# An antibody Fv against an XRE family regulator

Our target is an XRE family transcriptional regulator from Enterobacterales.

Its sequence: MDENESVGRLLASLLAEYDMSVDKFCRRSRLQEHEVRLILRDVLTVTPAVAEKLGRVFYSPGFWMVRQAMSELRKLSQGH

Our starting antibody Fv: VH: QVQLQESGPGLVKPSQTLSLTCSFSGFSLSTSGVELGWIRQPSGKGLEWLAYIYGSGLKDYNPSLKSRLTISKDTSKNQVSLKITSVTAADTAVYFCARLYRGRTDYWGQGTLVTVSS VL: DIQMTQSTSSLSASVGDRVTITCRASQRIDRYLAWYQQKPGKAVKLLIYYAYKLQSGVPSRFSGSGSGTDYTLTISSLQQEDFATYFCQQYFSDPLTFGQGTKLEIK

The predicted pose of the binder on its target:
Amino acid sequence: MDENESVGRLLASLLAEYDMSVDKFCRRSRLQEHEVRLILRDVLTVTPAVAEKLGRVFYSPGFWMVRQAMSELRKLSQGH
Amino acid sequence: QVQLQESGPGLVKPSQTLSLTCSFSGFSLSTSGVELGWIRQPSGKGLEWLAYIYGSGLKDYNPSLKSRLTISKDTSKNQVSLKITSVTAADTAVYFCARLYRGRTDYWGQGTLVTVSS
Amino acid sequence: DIQMTQSTSSLSASVGDRVTITCRASQRIDRYLAWYQQKPGKAVKLLIYYAYKLQSGVPSRFSGSGSGTDYTLTISSLQQEDFATYFCQQYFSDPLTFGQGTKLEIK
Repeated sequence: MDENESVGRLLASLLAEYDMSVDKFCRRSRLQEHEVRLILRDVLTVTPAVAEKLGRVFYSPGFWMVRQAMSELRKLSQGH
Repeated sequence: QVQLQESGPGLVKPSQTLSLTCSFSGFSLSTSGVELGWIRQPSGKGLEWLAYIYGSGLKDYNPSLKSRLTISKDTSKNQVSLKITSVTAADTAVYFCARLYRGRTDYWGQGTLVTVSS
Repeated sequence: DIQMTQSTSSLSASVGDRVTITCRASQRIDRYLAWYQQKPGKAVKLLIYYAYKLQSGVPSRFSGSGSGTDYTLTISSLQQEDFATYFCQQYFSDPLTFGQGTKLEIK
């Protein structure tokens, strides 16, 4: 199982790959710092509004919605 | 099964650099939602977050201490290290290695005491 | 920074008592709050997360409640092993900050 596909893990990997600080990502995405921290920790669910902001910097809003949906489906299949 | 073990110098002289190492087992830093880092507690005082590191290499520092802190990882050894430069008596504390999982600190080491004294 | 305040620094109780420990945040933290138990010589233990969810392996006599800025930890029937220091911690925003602790002592 590729546990590395969570929204938070993907975002953390992108920030590290592009040497982008959380502060800079907040400025580019217009997400608040606490929202970004909660996303990185897999605590905050990505809504369409959040996905739009993530998509300003990385990929597209649709990409992030699909990643969030896949994360939710994975939890349901493991939670019998 | 998750285990965290701190290793530190015990005693450090003022103005020197404090180096701490956390050896961990029972999990991977590549696990989703996982960070590993450091919390300290001065005698009779509250707990203070210092720094966390992700498996990706992304790092978070307490802003009030950021200029003196460096966190790093050695994935091959399952270790995370913290350096604190220019120490003073205010840095005397018990230092805990701790795992953050989905926003909560679910595992802590037993702590290692570091005293800054001439 | 979000300041976390535990107004009671120590509290005396007897085995079997119902004990409530309180924690107040300086701003709303939307239930992103955890409770920890600290005993000398032992690793700190997570009890409660998201204000009310019980961590795996924690006895059901522990419970949490609250919203907004005011949160509580309750021990419904105190046991000998529950004498310890209890900390709250917010994880709504960085820096992650802790209450100063409430020491629960045997009467």

The site includes target Arg9, Ala12, His34, Arg37, Leu38, Leu40, Arg41 and Lys75 in helices, and Ser6, Asp42, Val43 and Leu44 in loops. Binder residues are marked HC or LC for heavy or light chain, and numbered sequentially along each. Every structure and binding effect here is computed, not measured in a laboratory.

## Around the CDR1 loops

We begin with LC Arg31Gly, which is predicted to compromise affinity severely. This CDR-L1 arginine has no steady target contact, yet the mutant cannot be placed confidently. The contacts don't explain it, and we keep the starting design.

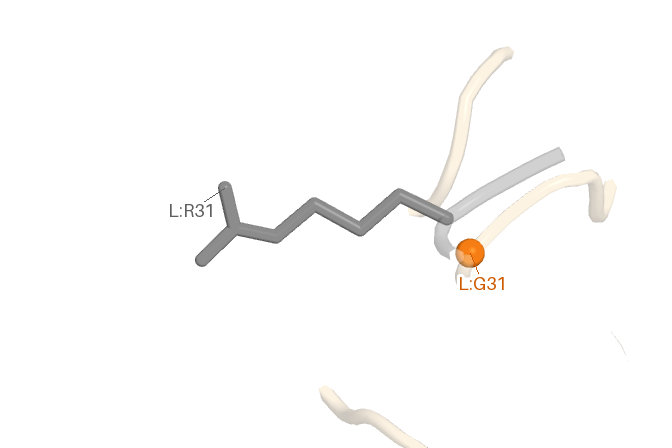
LC Arg31Gly, with the old side chain gray and the new orange; target residues, blue elsewhere, are too distant to draw. Each close-up shows one of several predicted models, with close polar atoms joined by dashes; only those that persist from model to model count as bonds in the text.

The sequence containing HC Glu35Gln is predicted to bind more tightly. The CDR-H1 glutamate lies against target Arg41 and forms a salt bridge with it, while glutamine only grazes target Leu40 and Arg41, and LC Ser93 loses its packing on target His34. Why would giving up a salt bridge help? Perhaps burying this charge costs more than the pairing repays. This becomes the best design so far.

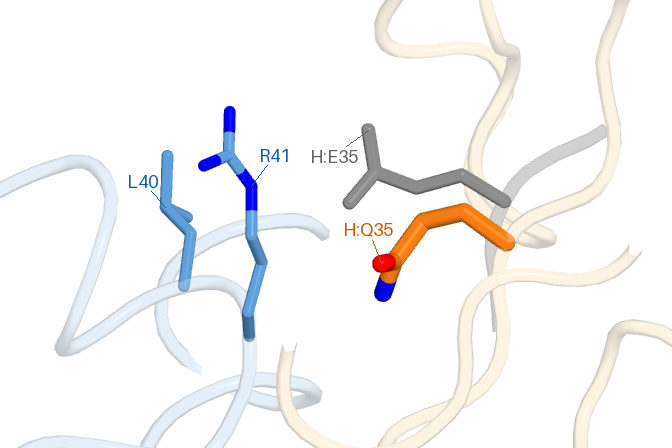
HC Glu35Gln beside target Leu40 and Arg41.

With HC Ser32Thr and HC Leu58Ile, predicted binding goes sharply downward. The serine hydrogen-bonds to target Ser6, and the leucine rests on target Ala12, Leu15 and Leu40. The mutant has no reliable pose. Both replacements branch close to the backbone, which may fit poorly, but we cannot separate their effects. We keep neither.

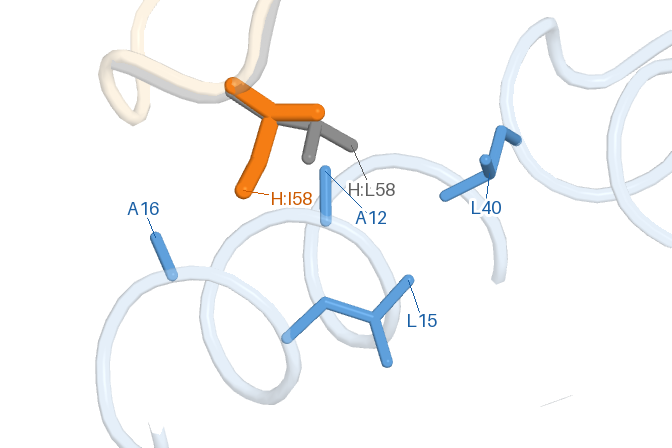
HC Leu58Ile, laid onto the earlier pose, near target Ala12, Leu15, Ala16 and Leu40.

Together, HC Gly33Gln and HC Tyr52Asp are predicted to compromise affinity. The glycine's backbone hydrogen bond to target Asp42 gives way to packing against target Ser6. In CDR-H2, aspartate trades the tyrosine's packing and hydrogen bond with target Arg41 for a salt bridge, and HC Leu100 loses its packing on that arginine. The new contacts apparently don't cover the losses, so we drop both changes.

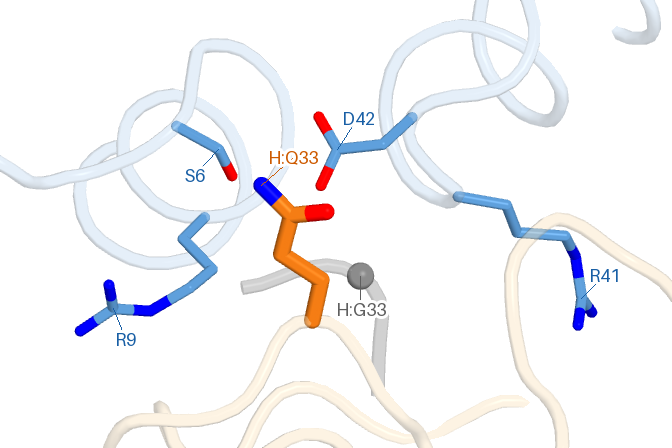
HC Gly33Gln among target Ser6, Arg9, Arg41 and Asp42.

The sequence containing HC Gln35Glu and HC Thr105Asp is expected to bind more loosely. The salt bridge to target Arg41 returns, but hydrogen bonds vanish from HC Ser32 to target Ser6 and from HC Tyr52 to target Arg41. HC position 105 has no steady contact either way. This fits a preference for neutral HC Gln35, which we retain.

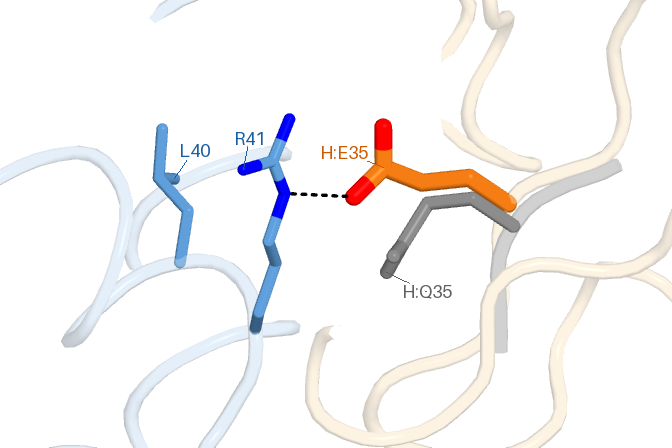
HC Gln35Glu beside target Leu40 and Arg41.

## Facing target Arg37 and Arg41

For HC Asp60Trp with HC Gly103Asp, the predicted direction is steeply downward, and no dependable complex emerges. Tryptophan cannot replace the aspartate's salt bridge to target Arg37. The other change adds bulk and charge where a CDR-H3 glycine just brushes target Arg41 and Val43. Either could be responsible, and both are set aside.

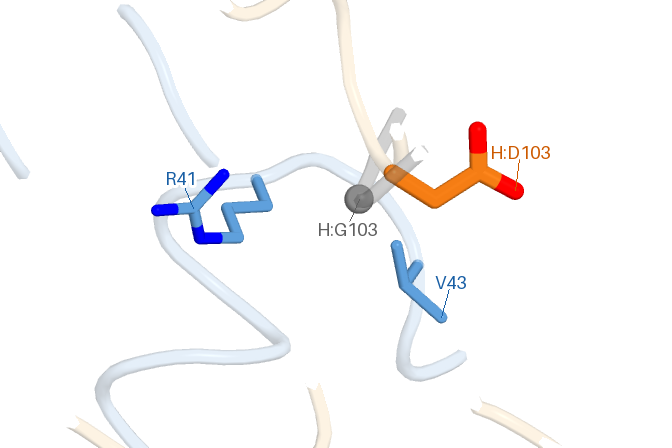
HC Gly103Asp near target Arg41 and Val43.

The LC Asp94Asn change is predicted to compromise affinity greatly. This CDR-L3 aspartate lies against target Arg37 and forms salt bridges with both it and target Arg41. Asparagine has a similar shape but no charge, which may be why the pose becomes uncertain in this background. The best design so far stands.

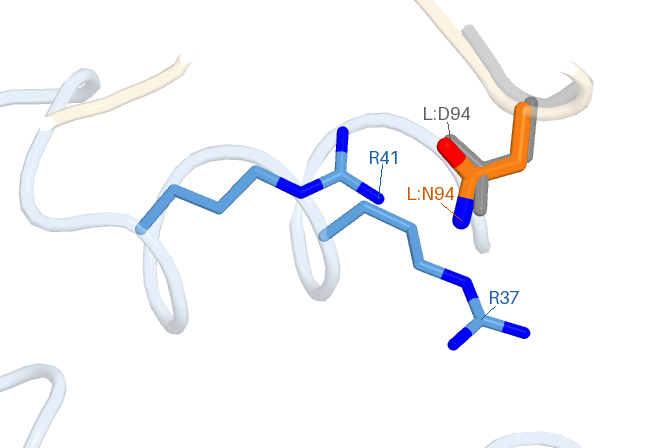
LC Asp94Asn, laid onto the earlier pose, beside target Arg37 and Arg41.

The sequence containing HC Thr105Asp, LC Arg31Gly and LC Asp94Asn is predicted to bind more tightly. The first two positions make no steady contact before or after. LC Asn94 still rests on target Arg37, with a hydrogen bond to target Arg41 in place of the salt bridges. Meanwhile HC Tyr52 loses its hydrogen bond to target Arg41, and target Ala12 loses packing from HC Tyr54 and a backbone hydrogen bond from HC Ser56.

Notice that each LC change alone is predicted to be very damaging. The contacts don't explain the reversal, but it shows that effects need not add up. We carry all three forward.

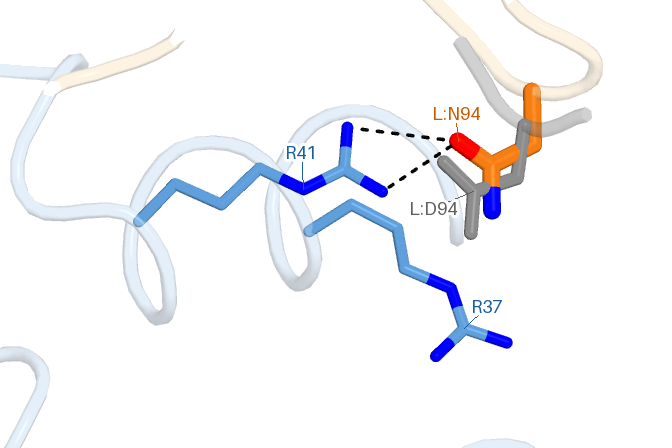
LC Asp94Asn facing target Arg37 and Arg41.

With HC Asp60Gln and LC Phe92Glu, predicted binding falls a long way. HC Asp60 now bridges to both target Arg37 and Arg41, while the phenylalanine leans on target His34. The mutant gives up the charge at one position and the ring at the other, and either loss might explain its unresolved placement. Neither change stays.

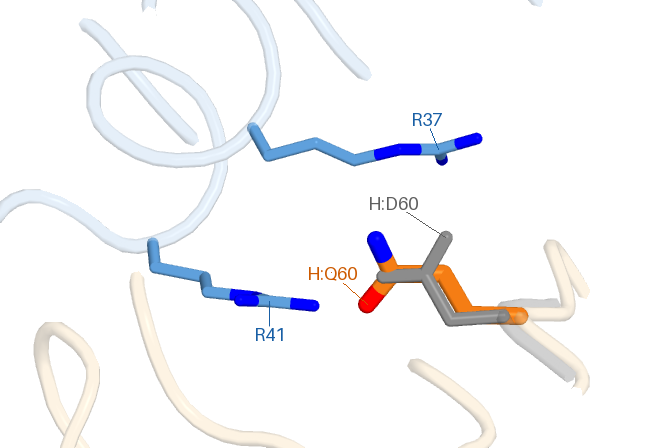
HC Asp60Gln, laid onto the earlier pose, near target Arg37 and Arg41.

LC Asn94Leu is predicted to compromise affinity heavily. Leucine still packs against target Arg37 but cannot hydrogen-bond to target Arg41, and HC Ser56 slips off target Ala12. A polar partner for the arginine seems to matter here, so we keep asparagine.

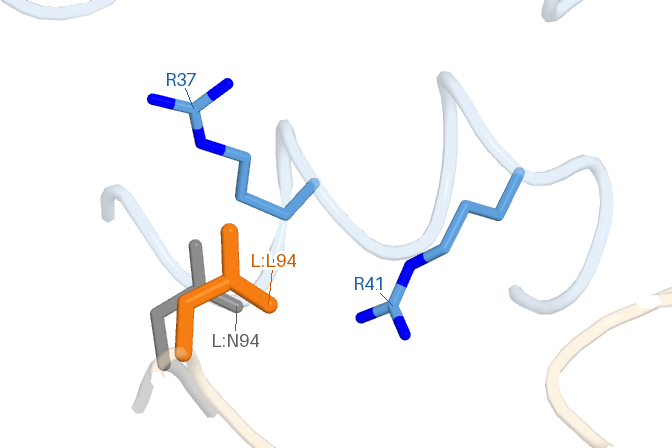
LC Asn94Leu beside target Arg37 and Arg41.

The sequence containing HC Tyr52Met and HC Leu100Asn is modelled as binding more tightly. Methionine packs against target Arg41, which the tyrosine by now only skims, while asparagine gives up the leucine's contact with it. That same arginine gains packing from HC Gln35 and a hydrogen bond from HC Tyr54. The pair may let the neighbouring side chains settle more closely around it, though neither change can take the credit alone. This is now the best design so far.

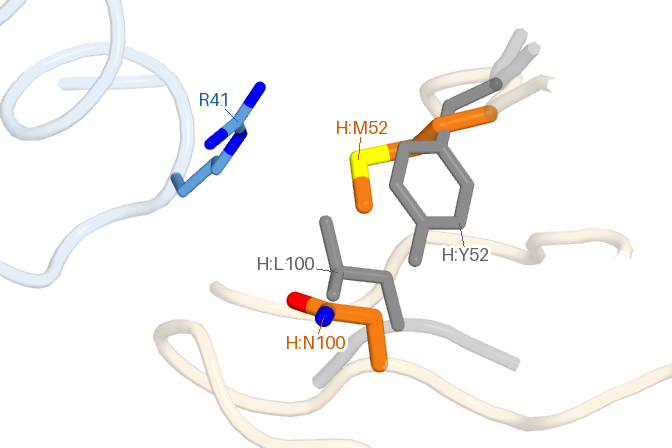
HC Tyr52Met and HC Leu100Asn around target Arg41.

## Along the target loop at Asp42 and Val43

For HC Thr31Asp, HC Asp60Gln and HC Arg102Tyr, predicted binding heads sharply downward, with no trustworthy pose. The threonine only grazes target Arg9. Replacing HC Arg102 removes a positive charge near target Lys75, but that residue also hydrogen-bonds to the backbone of target Asp42. Any relief may be outweighed by that bond or by the lost HC Asp60 salt bridges. We discard all three.

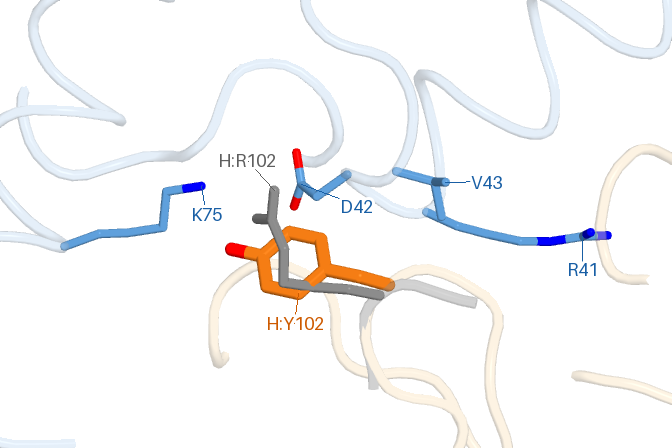
HC Arg102Tyr, laid onto the earlier pose, near target Arg41, Asp42, Val43 and Lys75.

Combining HC Gly33Glu, HC Gly103Leu and LC Tyr32Ile is predicted to compromise affinity severely, leaving the complex ill-defined. HC Gly33 bonds through its backbone to target Asp42, HC Gly103 brushes target Arg41 and Val43, and the tyrosine covers target Leu38 and Val43. Crowding at either glycine position or loss of the ring could be the cause. None is kept.

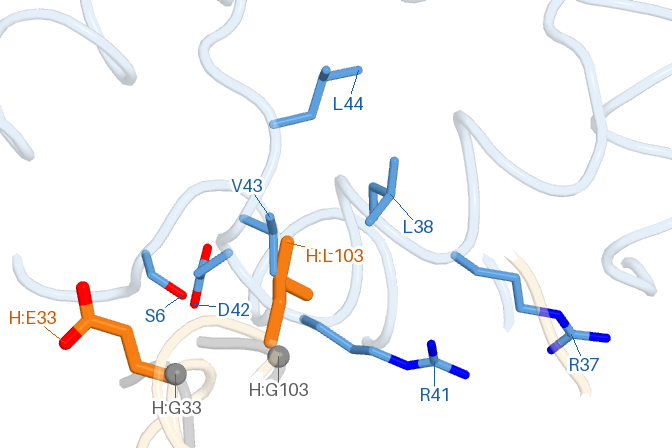
HC Gly103Leu and HC Gly33Glu, laid onto the earlier pose, with target residues including Ser6, Arg41, Asp42 and Val43.

The sequence containing LC Tyr32Phe is predicted to bind far more loosely. Phenylalanine keeps the ring that meets target Leu38 and Val43, yet no convincing pose remains. That suggests the hydroxyl matters, although the contacts don't show how. The tyrosine stays.

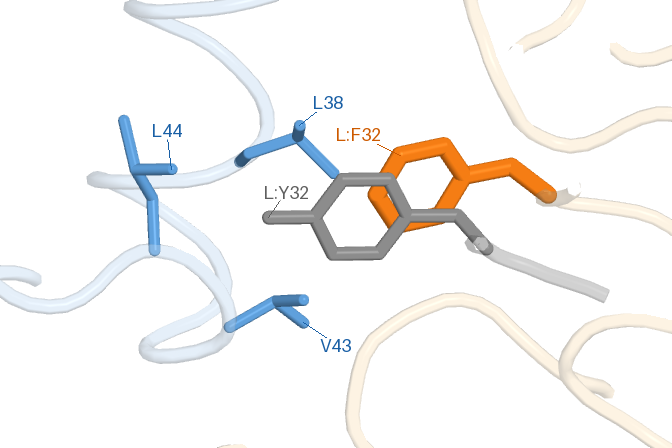
LC Tyr32Phe beside target Leu38, Val43 and Leu44.

## Across CDR-H2 and CDR-L3

With HC Leu58Gln, predicted binding drops steeply. Leucine makes a hydrophobic contact with target Leu40, and the mutant cannot be positioned reliably. A polar amide is probably a poor partner for that greasy surface, so we keep leucine.

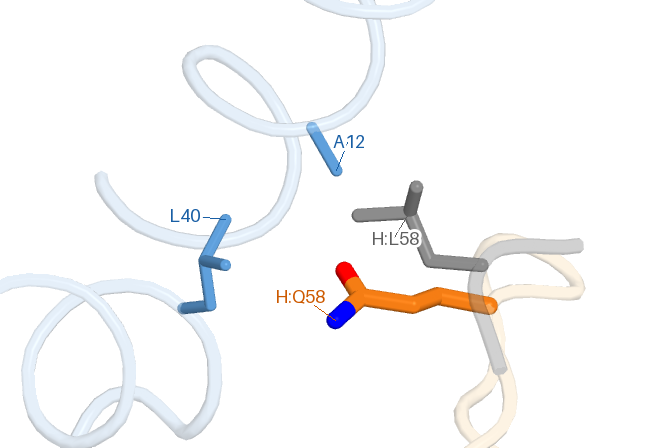
HC Leu58Gln near target Ala12 and Leu40.

LC Tyr91Val with LC Leu96His is expected to compromise affinity greatly. The tyrosine lightly touches target Leu38, Arg41 and Val43, and the leucine just reaches target Arg41. Such faint contacts hardly explain the mutant's uncertain pose; perhaps these residues support the loop's shape. We leave both as they are.

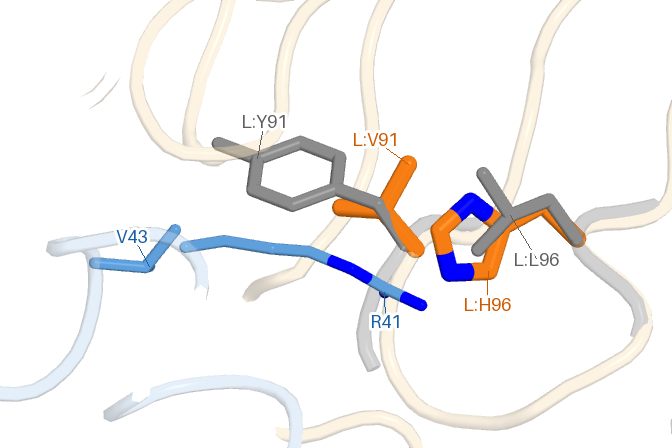
LC Tyr91Val and LC Leu96His, laid onto the earlier pose, near target Arg41 and Val43.

The sequence containing HC Ser32Thr, HC Asp60Lys and LC Ser93Ile is predicted to bind much more loosely, without a clear binding pose. Both serines are marginal, with HC Ser32 skimming target Ser6, Arg9 and Asp42, and LC Ser93 grazing target His34. Lysine puts a positive charge where aspartate pairs with target Arg37 and Arg41, so repulsion is a plausible cause, though not an isolated one. We keep none of these.

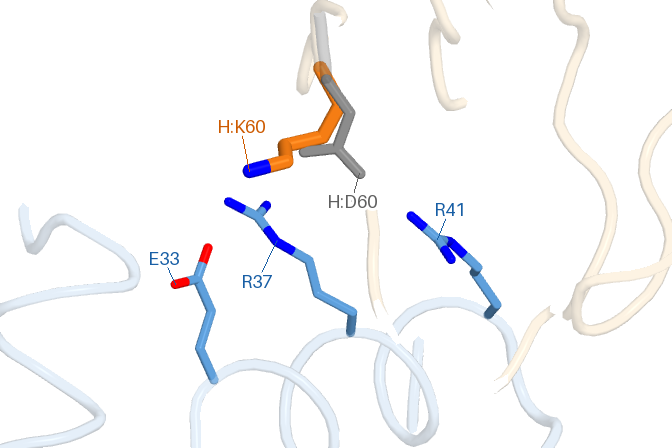
HC Asp60Lys, laid onto the earlier pose, near target Glu33, Arg37 and Arg41.

## The whole interface

The best design overall carries HC Glu35Gln, Tyr52Met, Leu100Asn and Thr105Asp, with LC Arg31Gly and Asp94Asn. It is predicted to bind far better than the start, with a confidently modelled interface.

Its sequence: VH: QVQLQESGPGLVKPSQTLSLTCSFSGFSLSTSGVQLGWIRQPSGKGLEWLAMIYGSGLKDYNPSLKSRLTISKDTSKNQVSLKITSVTAADTAVYFCARNYRGRDDYWGQGTLVTVSS VL: DIQMTQSTSSLSASVGDRVTITCRASQRIDGYLAWYQQKPGKAVKLLIYYAYKLQSGVPSRFSGSGSGTDYTLTISSLQQEDFATYFCQQYFSNPLTFGQGTKLEIK

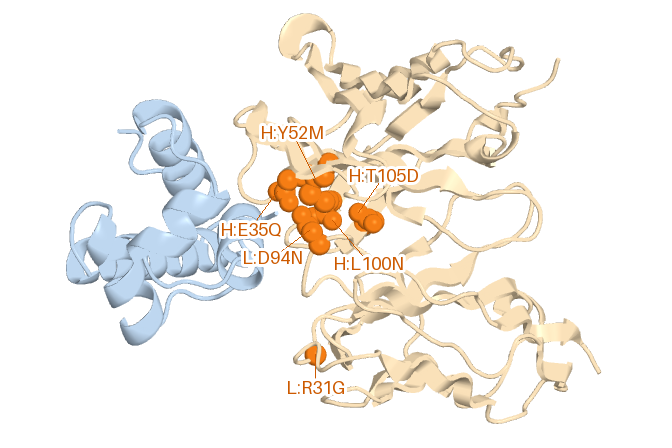
The final complex, with the target pale blue, the binder pale orange and side chains that differ from the start as orange spheres.

So what does this target want? The predictions favor surrounding target Arg41 with mostly neutral side chains: HC Gln35 and Met52 for packing, and HC Tyr54 and LC Asn94 for hydrogen bonds. They also favor an acid at HC 60, paired with target Arg37 and Arg41. Every mutant lacking it fares far worse, though each carries other changes too.

Around that centre, they favor HC Leu58 on target Leu40, LC Tyr32 on target Leu38 and Val43, and, less certainly, LC Phe92 on target His34. Hydrogen bonds involving the backbone tie HC Ser30 to target Arg9, and HC Gly33 and Arg102 to target Asp42.

The predictions argue against glutamate at HC 35, glutamine at HC 58, leucine at LC 94 and phenylalanine at LC 32, and more tentatively against enlarging HC Gly33 or Gly103. They also favor judging changes in combination, since one that hurts alone can belong to a better design.